Side-chain replacements in a nanobody against an NlpC/P60 family protein

The nanobody studied here covers a largely hydrophobic patch of strands, bordered by loops and arginines, on an NlpC/P60 family protein from Enterobacterales. All structures and binding effects described are computed rather than measured.

Target sequence, possibly a single domain of the protein: STSEQQETGKSISRAQLRTGDLVLFRAGSTGRHVGIYLGNNQFVHASTSSGLTISSMDEPYWKKRYNEARRVLSRS

Starting nanobody: QLQLVESGGGLVQAGGSLRLSCTASGSADFMGWFRQGPGKEREFVAYIRWSHGSTYYADSVKGRFTISRDNAKNTLYLQMNSLKSEDTAVYYCAALEEGDDPDVVWGKGTRVTVSS

Numbering runs sequentially along each chain, not by an antibody scheme. At the start, binder F30, Y47 and R49 gather around target L52, while binder L96, P102 and V104 together cover target L22, V34 and I36. Binder D101 forms a salt bridge with target R70. Each design is built on and compared with the current lead, initially the starting nanobody.

1. In our computational screen, Y56W with G99W is predicted to weaken binding greatly. In the lead, binder Y56 rests on target I54 and binder G99 grazes target R32. The variant cannot be placed reliably on the target, so its contacts are unknown. Added bulk or lost glycine flexibility could be responsible, and neither replacement is kept.

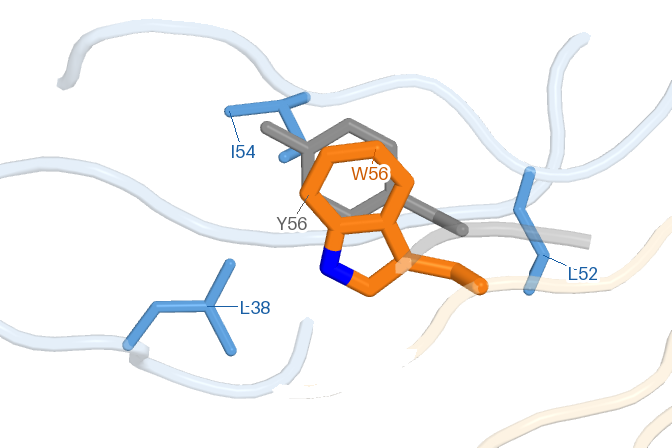
Y56W near target L38, L52 and I54, with the old side chain gray, the new one orange and target residues blue. Dashes in these pictures mark polar contacts in a single prediction; only those that persist from model to model count as bonds in the text.

2. When D101Y is introduced, the modelled complex is about as tight as before. The salt bridge to target R70 gives way to tyrosine packing against target E7, and binder V104 loses target I36. The new contact may offset these losses, but the lead stays unchanged.

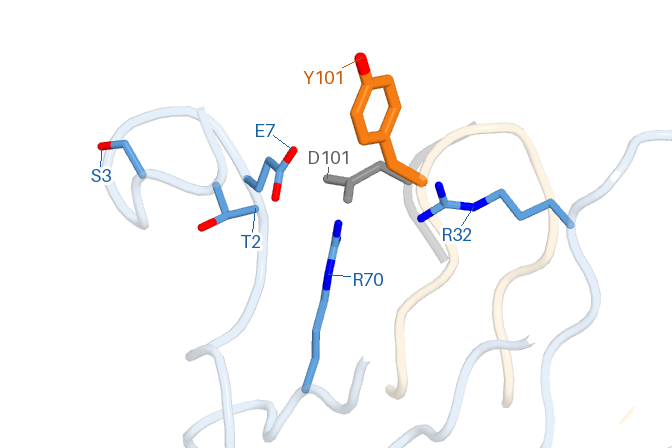
D101Y with target E7, R32 and R70.

3. For F30L with R49S, the predicted outcome is little change in affinity. Binder L30 retains target L52 and adds V44 and H45, while binder E98 reaches target V34. Serine also retains target L52, but gives up arginine's packing on target A46 and G51 and its hydrogen bonds to the target backbone. Gains and losses may cancel, and the pair is set aside.

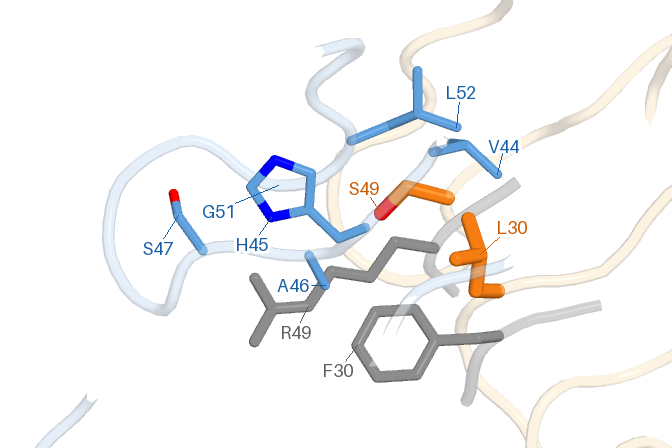
F30L and R49S with target V44, H45, A46, G51 and L52.

4. The computed verdict on F30M with Y47F is stabilizing for binding. Binder M30 extends from target L52 to V44 and H45, whereas binder F47 keeps target I36 but leaves V44 and L52. Binder D101 gains a salt bridge to target R32. Flexible methionine may fit this hydrophobic surface better, though neither replacement can be credited alone. This design becomes the current lead.

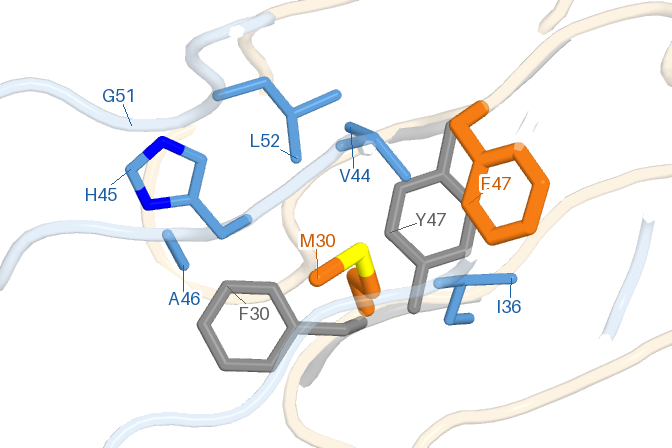
F30M and Y47F with target I36, V44, H45 and L52.

5. In the screen, H52S is predicted to leave binding essentially unchanged. Histidine lies against target G51, which the smaller serine only brushes, and binder R49 gains a hydrogen bond to the backbone of target S50. The ring appears dispensable here, although the lead retains it.

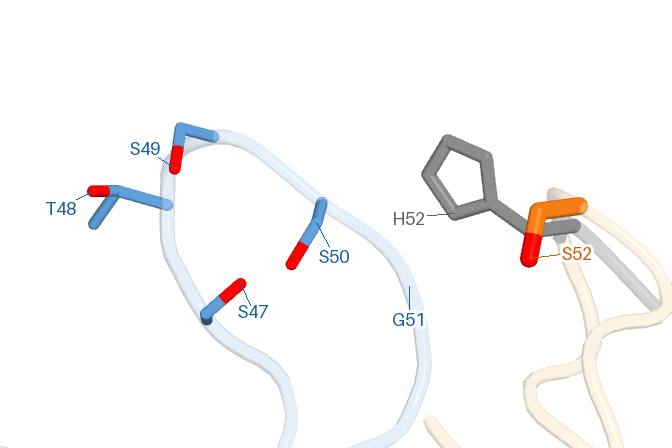
H52S beside target S50 and G51.

6. With V104Q introduced, the complex is predicted to be about equally stable. Valine touches target L22 and I36. Glutamine touches target L22 and V72 and hydrogen-bonds to the backbone of G20, while binder M30 picks up target I36. That hydrogen bond may repay the cost of placing an amide among hydrophobic residues. Valine stays.

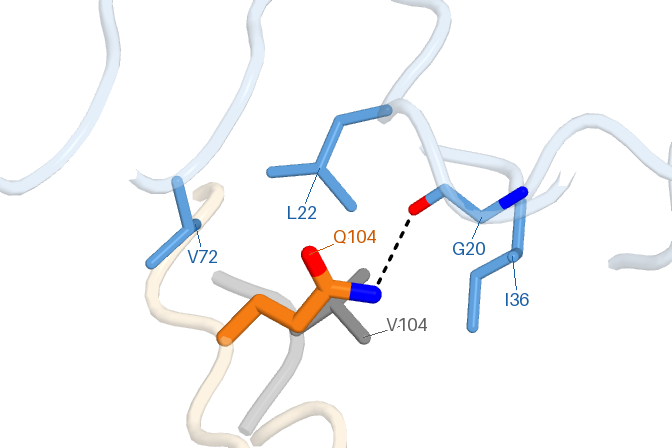
V104Q among target G20, L22, I36 and V72.

7. For D29R, S54A and P102E together, the predicted outcome is a loss of affinity. Binder position 29 stays marginal to target A46, alanine loses serine's hydrogen bond to the backbone of target S50, and glutamate loosens proline's contact with target V34. The salt bridge from binder D101 to target R32 also disappears, binder H52 and W106 lose packing, and binder R42 approaches the like-charged target R18. Any of these could contribute, and the set is dropped.

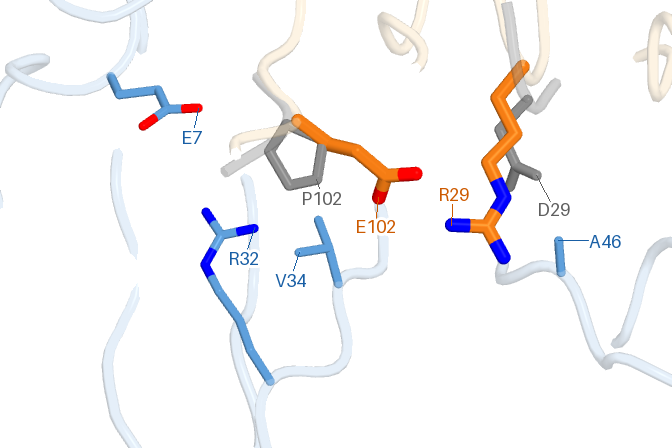
P102E and D29R with target R32, V34 and A46.

8. The computed verdict on R49S alone is neutral for binding. Serine keeps target L52 but loses arginine's contacts with target A46 and G51 and its hydrogen bond to the backbone of S47. Binder M30 gains target I36. Arginine's reach seems to bring little net benefit, and the lead is unchanged.

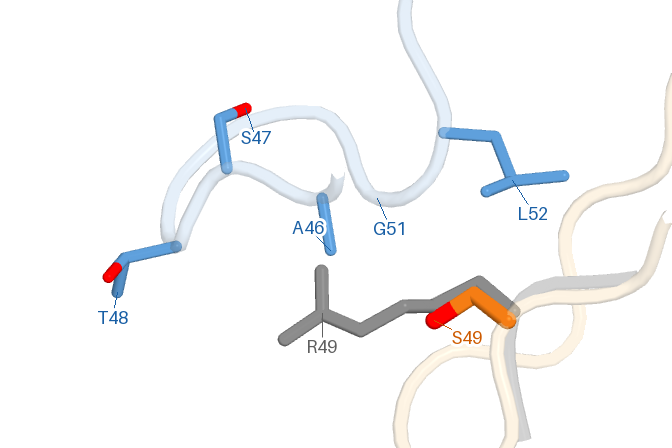
R49S with target A46, S47, G51 and L52.

9. Our screen predicts that R49Q leaves binding much the same. Glutamine preserves the packing against target A46, G51 and L52 without the hydrogen bond to S47, and binder H52 slips off target G51. This again suggests that the bond is optional. Glutamine is not adopted.

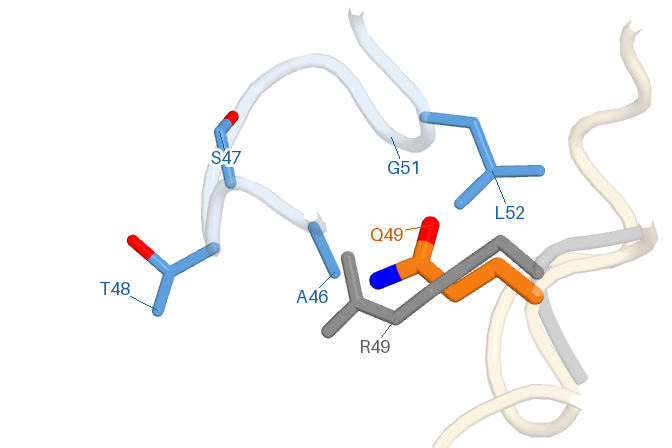
R49Q with target A46, S47, G51 and L52.

10. When I48V, T55D and D101E are introduced, modelled binding is hardly different. Binder positions 48 and 55 only skim target L52, before and after. Glutamate keeps aspartate's charge yet loses the salt bridges to target R32 and R70, which may be worth little because water competes for charged groups. The lead stands.

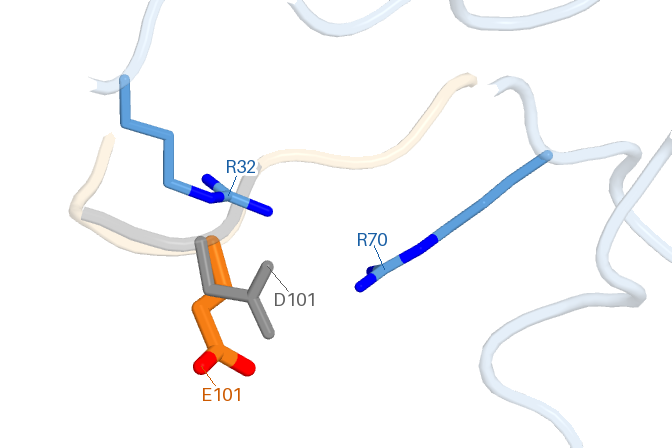
D101E with target R32 and R70.

11. For F47W, the predicted outcome is a gain of affinity. Phenylalanine covers only target I36, whereas tryptophan spans target I36, V44 and L52, although binder M30 lets go of target V44. This single replacement isolates the effect: the larger ring probably covers these hydrophobic strand residues more fully. W47 joins M30 in the current lead.

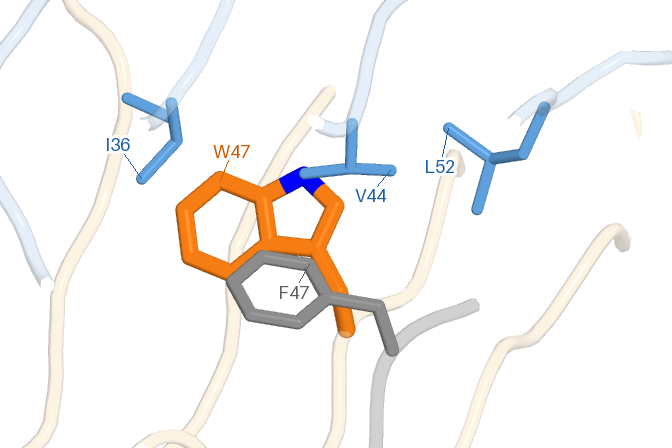
F47W against target I36, V44 and L52.

12. The computed verdict on M30L, W47Y and V104L together is strongly destabilizing for binding. Binder position 30 trades target H45 for I36 and L52, and binder L104 adds target G20 and I36 to L22. Tyrosine holds target I36 but loses V44 and L52. Removing tryptophan is a plausible cause, though not an isolated one, and all three replacements are discarded.

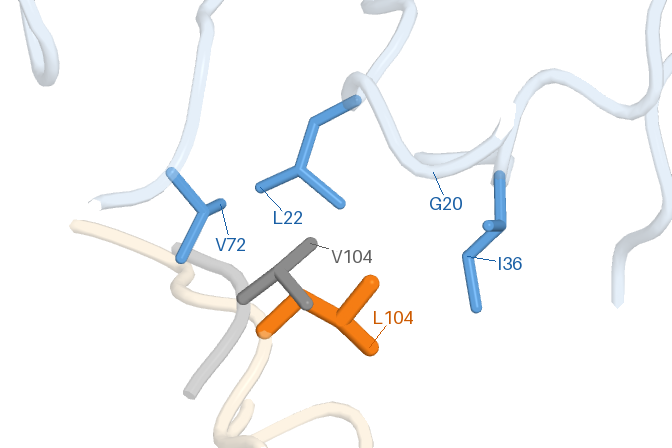
V104L among target G20, L22, I36 and V72.

13. In the screen, R49Y with H52T is predicted to weaken binding sharply. In the lead, these binder positions lie along target A46, S50, G51 and L52, with arginine hydrogen-bonding to the backbone. The variant yields no trustworthy binding geometry. Both positions tolerate serine separately, so the trouble may lie in accommodating the new side chains or in changing both at once. Neither is kept.

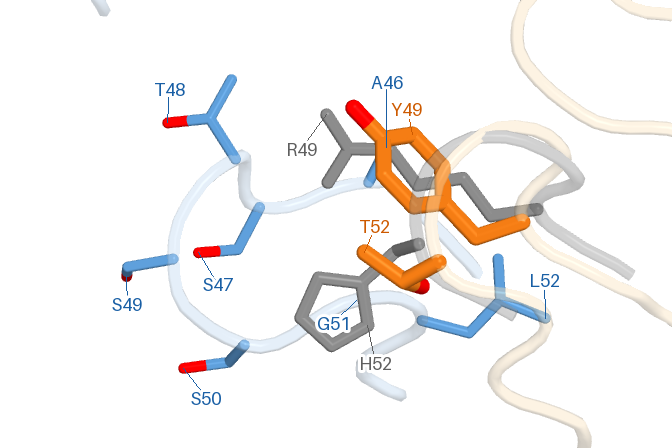
R49Y and H52T along target A46 to L52.

14. When M30L is introduced alone, the modelled complex is weaker. Methionine's contact with target H45 is exchanged for a leucine contact with target A46, which hardly explains the loss. Branched leucine may fit less well than methionine, even though it substitutes acceptably for phenylalanine in design 3. The lead keeps M30.

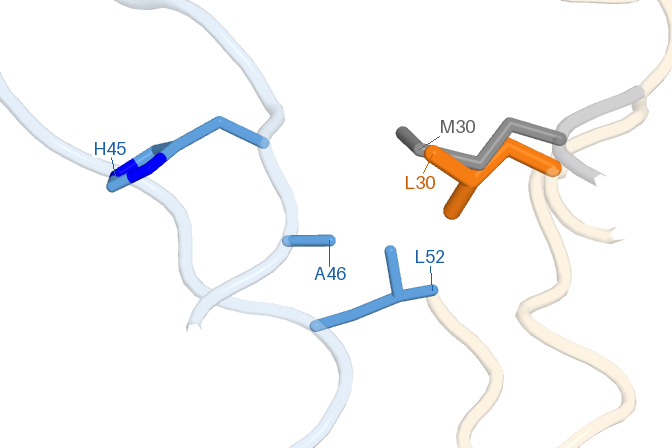
M30L with target H45, A46 and L52.

15. For R49H, D103T and V104M together, the predicted outcome is higher affinity. Histidine retains only target L52 from arginine's contacts, and threonine eases away from target V72. Methionine reaches beyond valine's contact with target L22 to I36 and V72. Elsewhere, binder L96 gains target I36, binder E98 gains target V34, and binder S54 hydrogen-bonds to the backbone of target L52, while binder M30 leaves target H45. Broader hydrophobic coverage may explain the gain, but the credit belongs to the set, which enters the current lead.

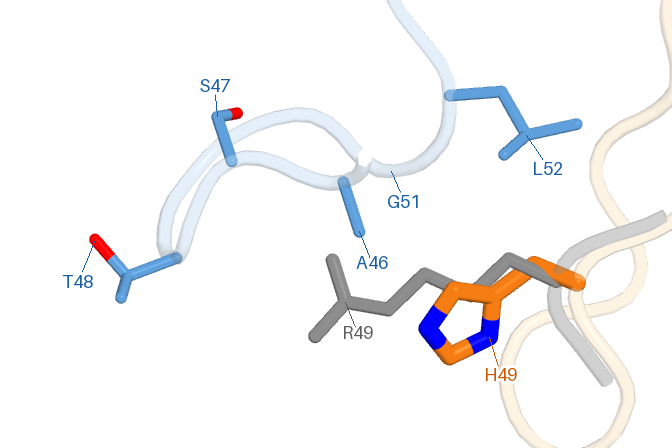
R49H with target A46, S47, G51 and L52.

16. The computed verdict on H49I with S54V is severely destabilizing for binding. In the lead, binder H49 leans on target L52 and binder S54 hydrogen-bonds to that residue's backbone. Valine has no hydroxyl for this bond, and both new side chains branch close to the main chain. Without a dependable model of the complex, these remain possible causes only. The pair is dropped.

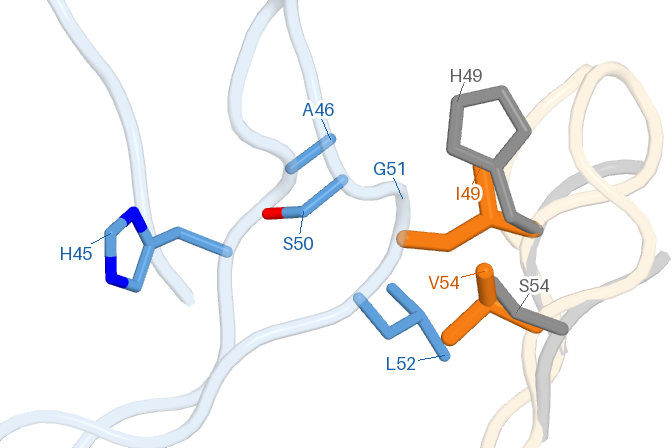
H49I and S54V laid onto the earlier design's pose, near target A46, S50, G51 and L52.

17. Our screen predicts about the same binding for I48F. Either side chain makes only glancing contact with target L52, so the ring probably adds little to the interface. Binder E98 loses target V34 at no evident cost, and the lead keeps isoleucine.

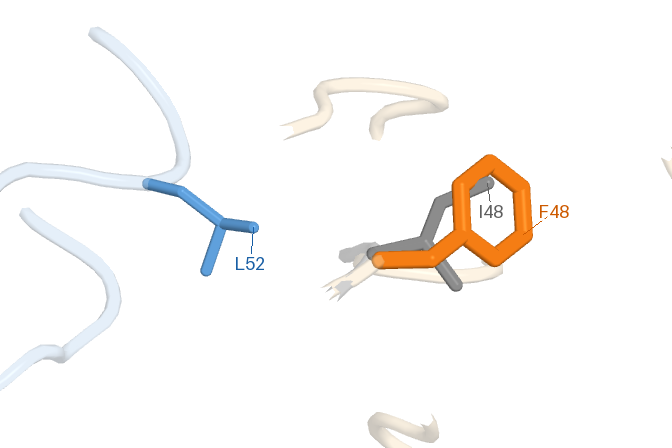
I48F near target L52.

18. When L96V, D101Q and P102Y are introduced, the predicted complex is far weaker. The shorter valine loses target V34 and I36, and glutamine cannot form the salt bridge to target R70. Tyrosine preserves proline's contacts with target L24, R32, V34 and R70, but binder E98, M104 and W106 each lose some packing. Since other replacements of binder D101 are tolerated, lost packing is the likelier cause. None is carried forward.

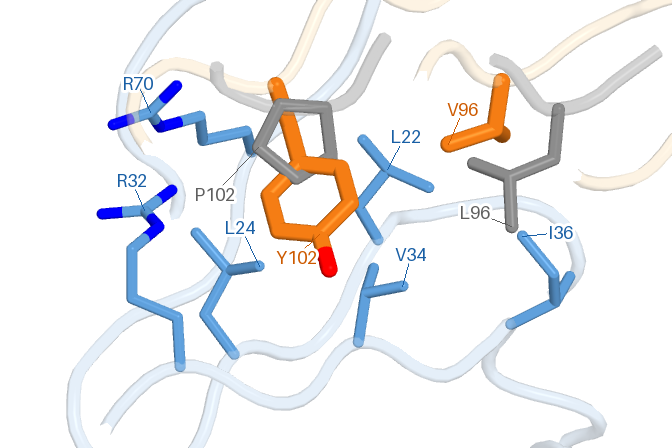
P102Y and L96V with target L24, R32, V34, I36 and R70.

The best design overall is design 15, which differs from the start by F30M, Y47W, R49H, D103T and V104M and ranks far above it in predicted binding.

Final nanobody: QLQLVESGGGLVQAGGSLRLSCTASGSADMMGWFRQGPGKEREFVAWIHWSHGSTYYADSVKGRFTISRDNAKNTLYLQMNSLKSEDTAVYYCAALEEGDDPTMVWGKGTRVTVSS

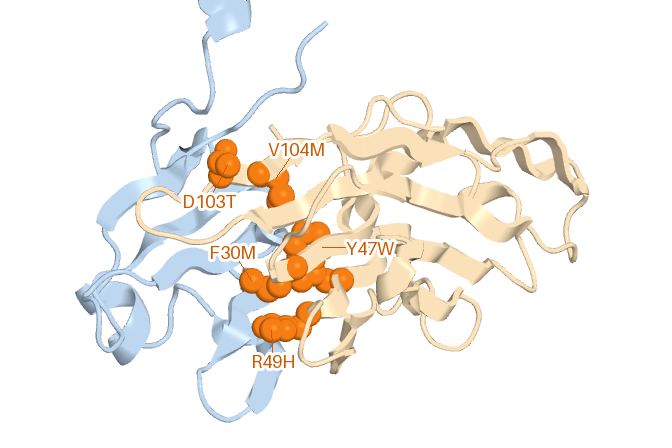
The final complex, with the target pale blue, the binder pale orange and side chains that differ from the start as orange spheres.

The predictions favor broad hydrophobic coverage of this target's strands. The clearest preferences are tryptophan at binder position 47, spanning target I36, V44 and L52, and methionine over leucine at binder position 30. Binder L96, P102 and M104 cover target L22, L24, V34, I36 and V72, though their support comes from combined replacements, as does that for the hydrogen-bonding binder S54. The binder's aromatic F34, F44, Y56 and W106 complete the footprint but are not tested individually.

The predictions are more permissive about the salt bridges of binder D101, and they accept several polar side chains at binder position 49 and serine at 52. They disfavor designs that shrink binder W47 or L96, replace P102 or remove the S54 hydroxyl, as well as the pairs Y56W with G99W and R49Y with H52T.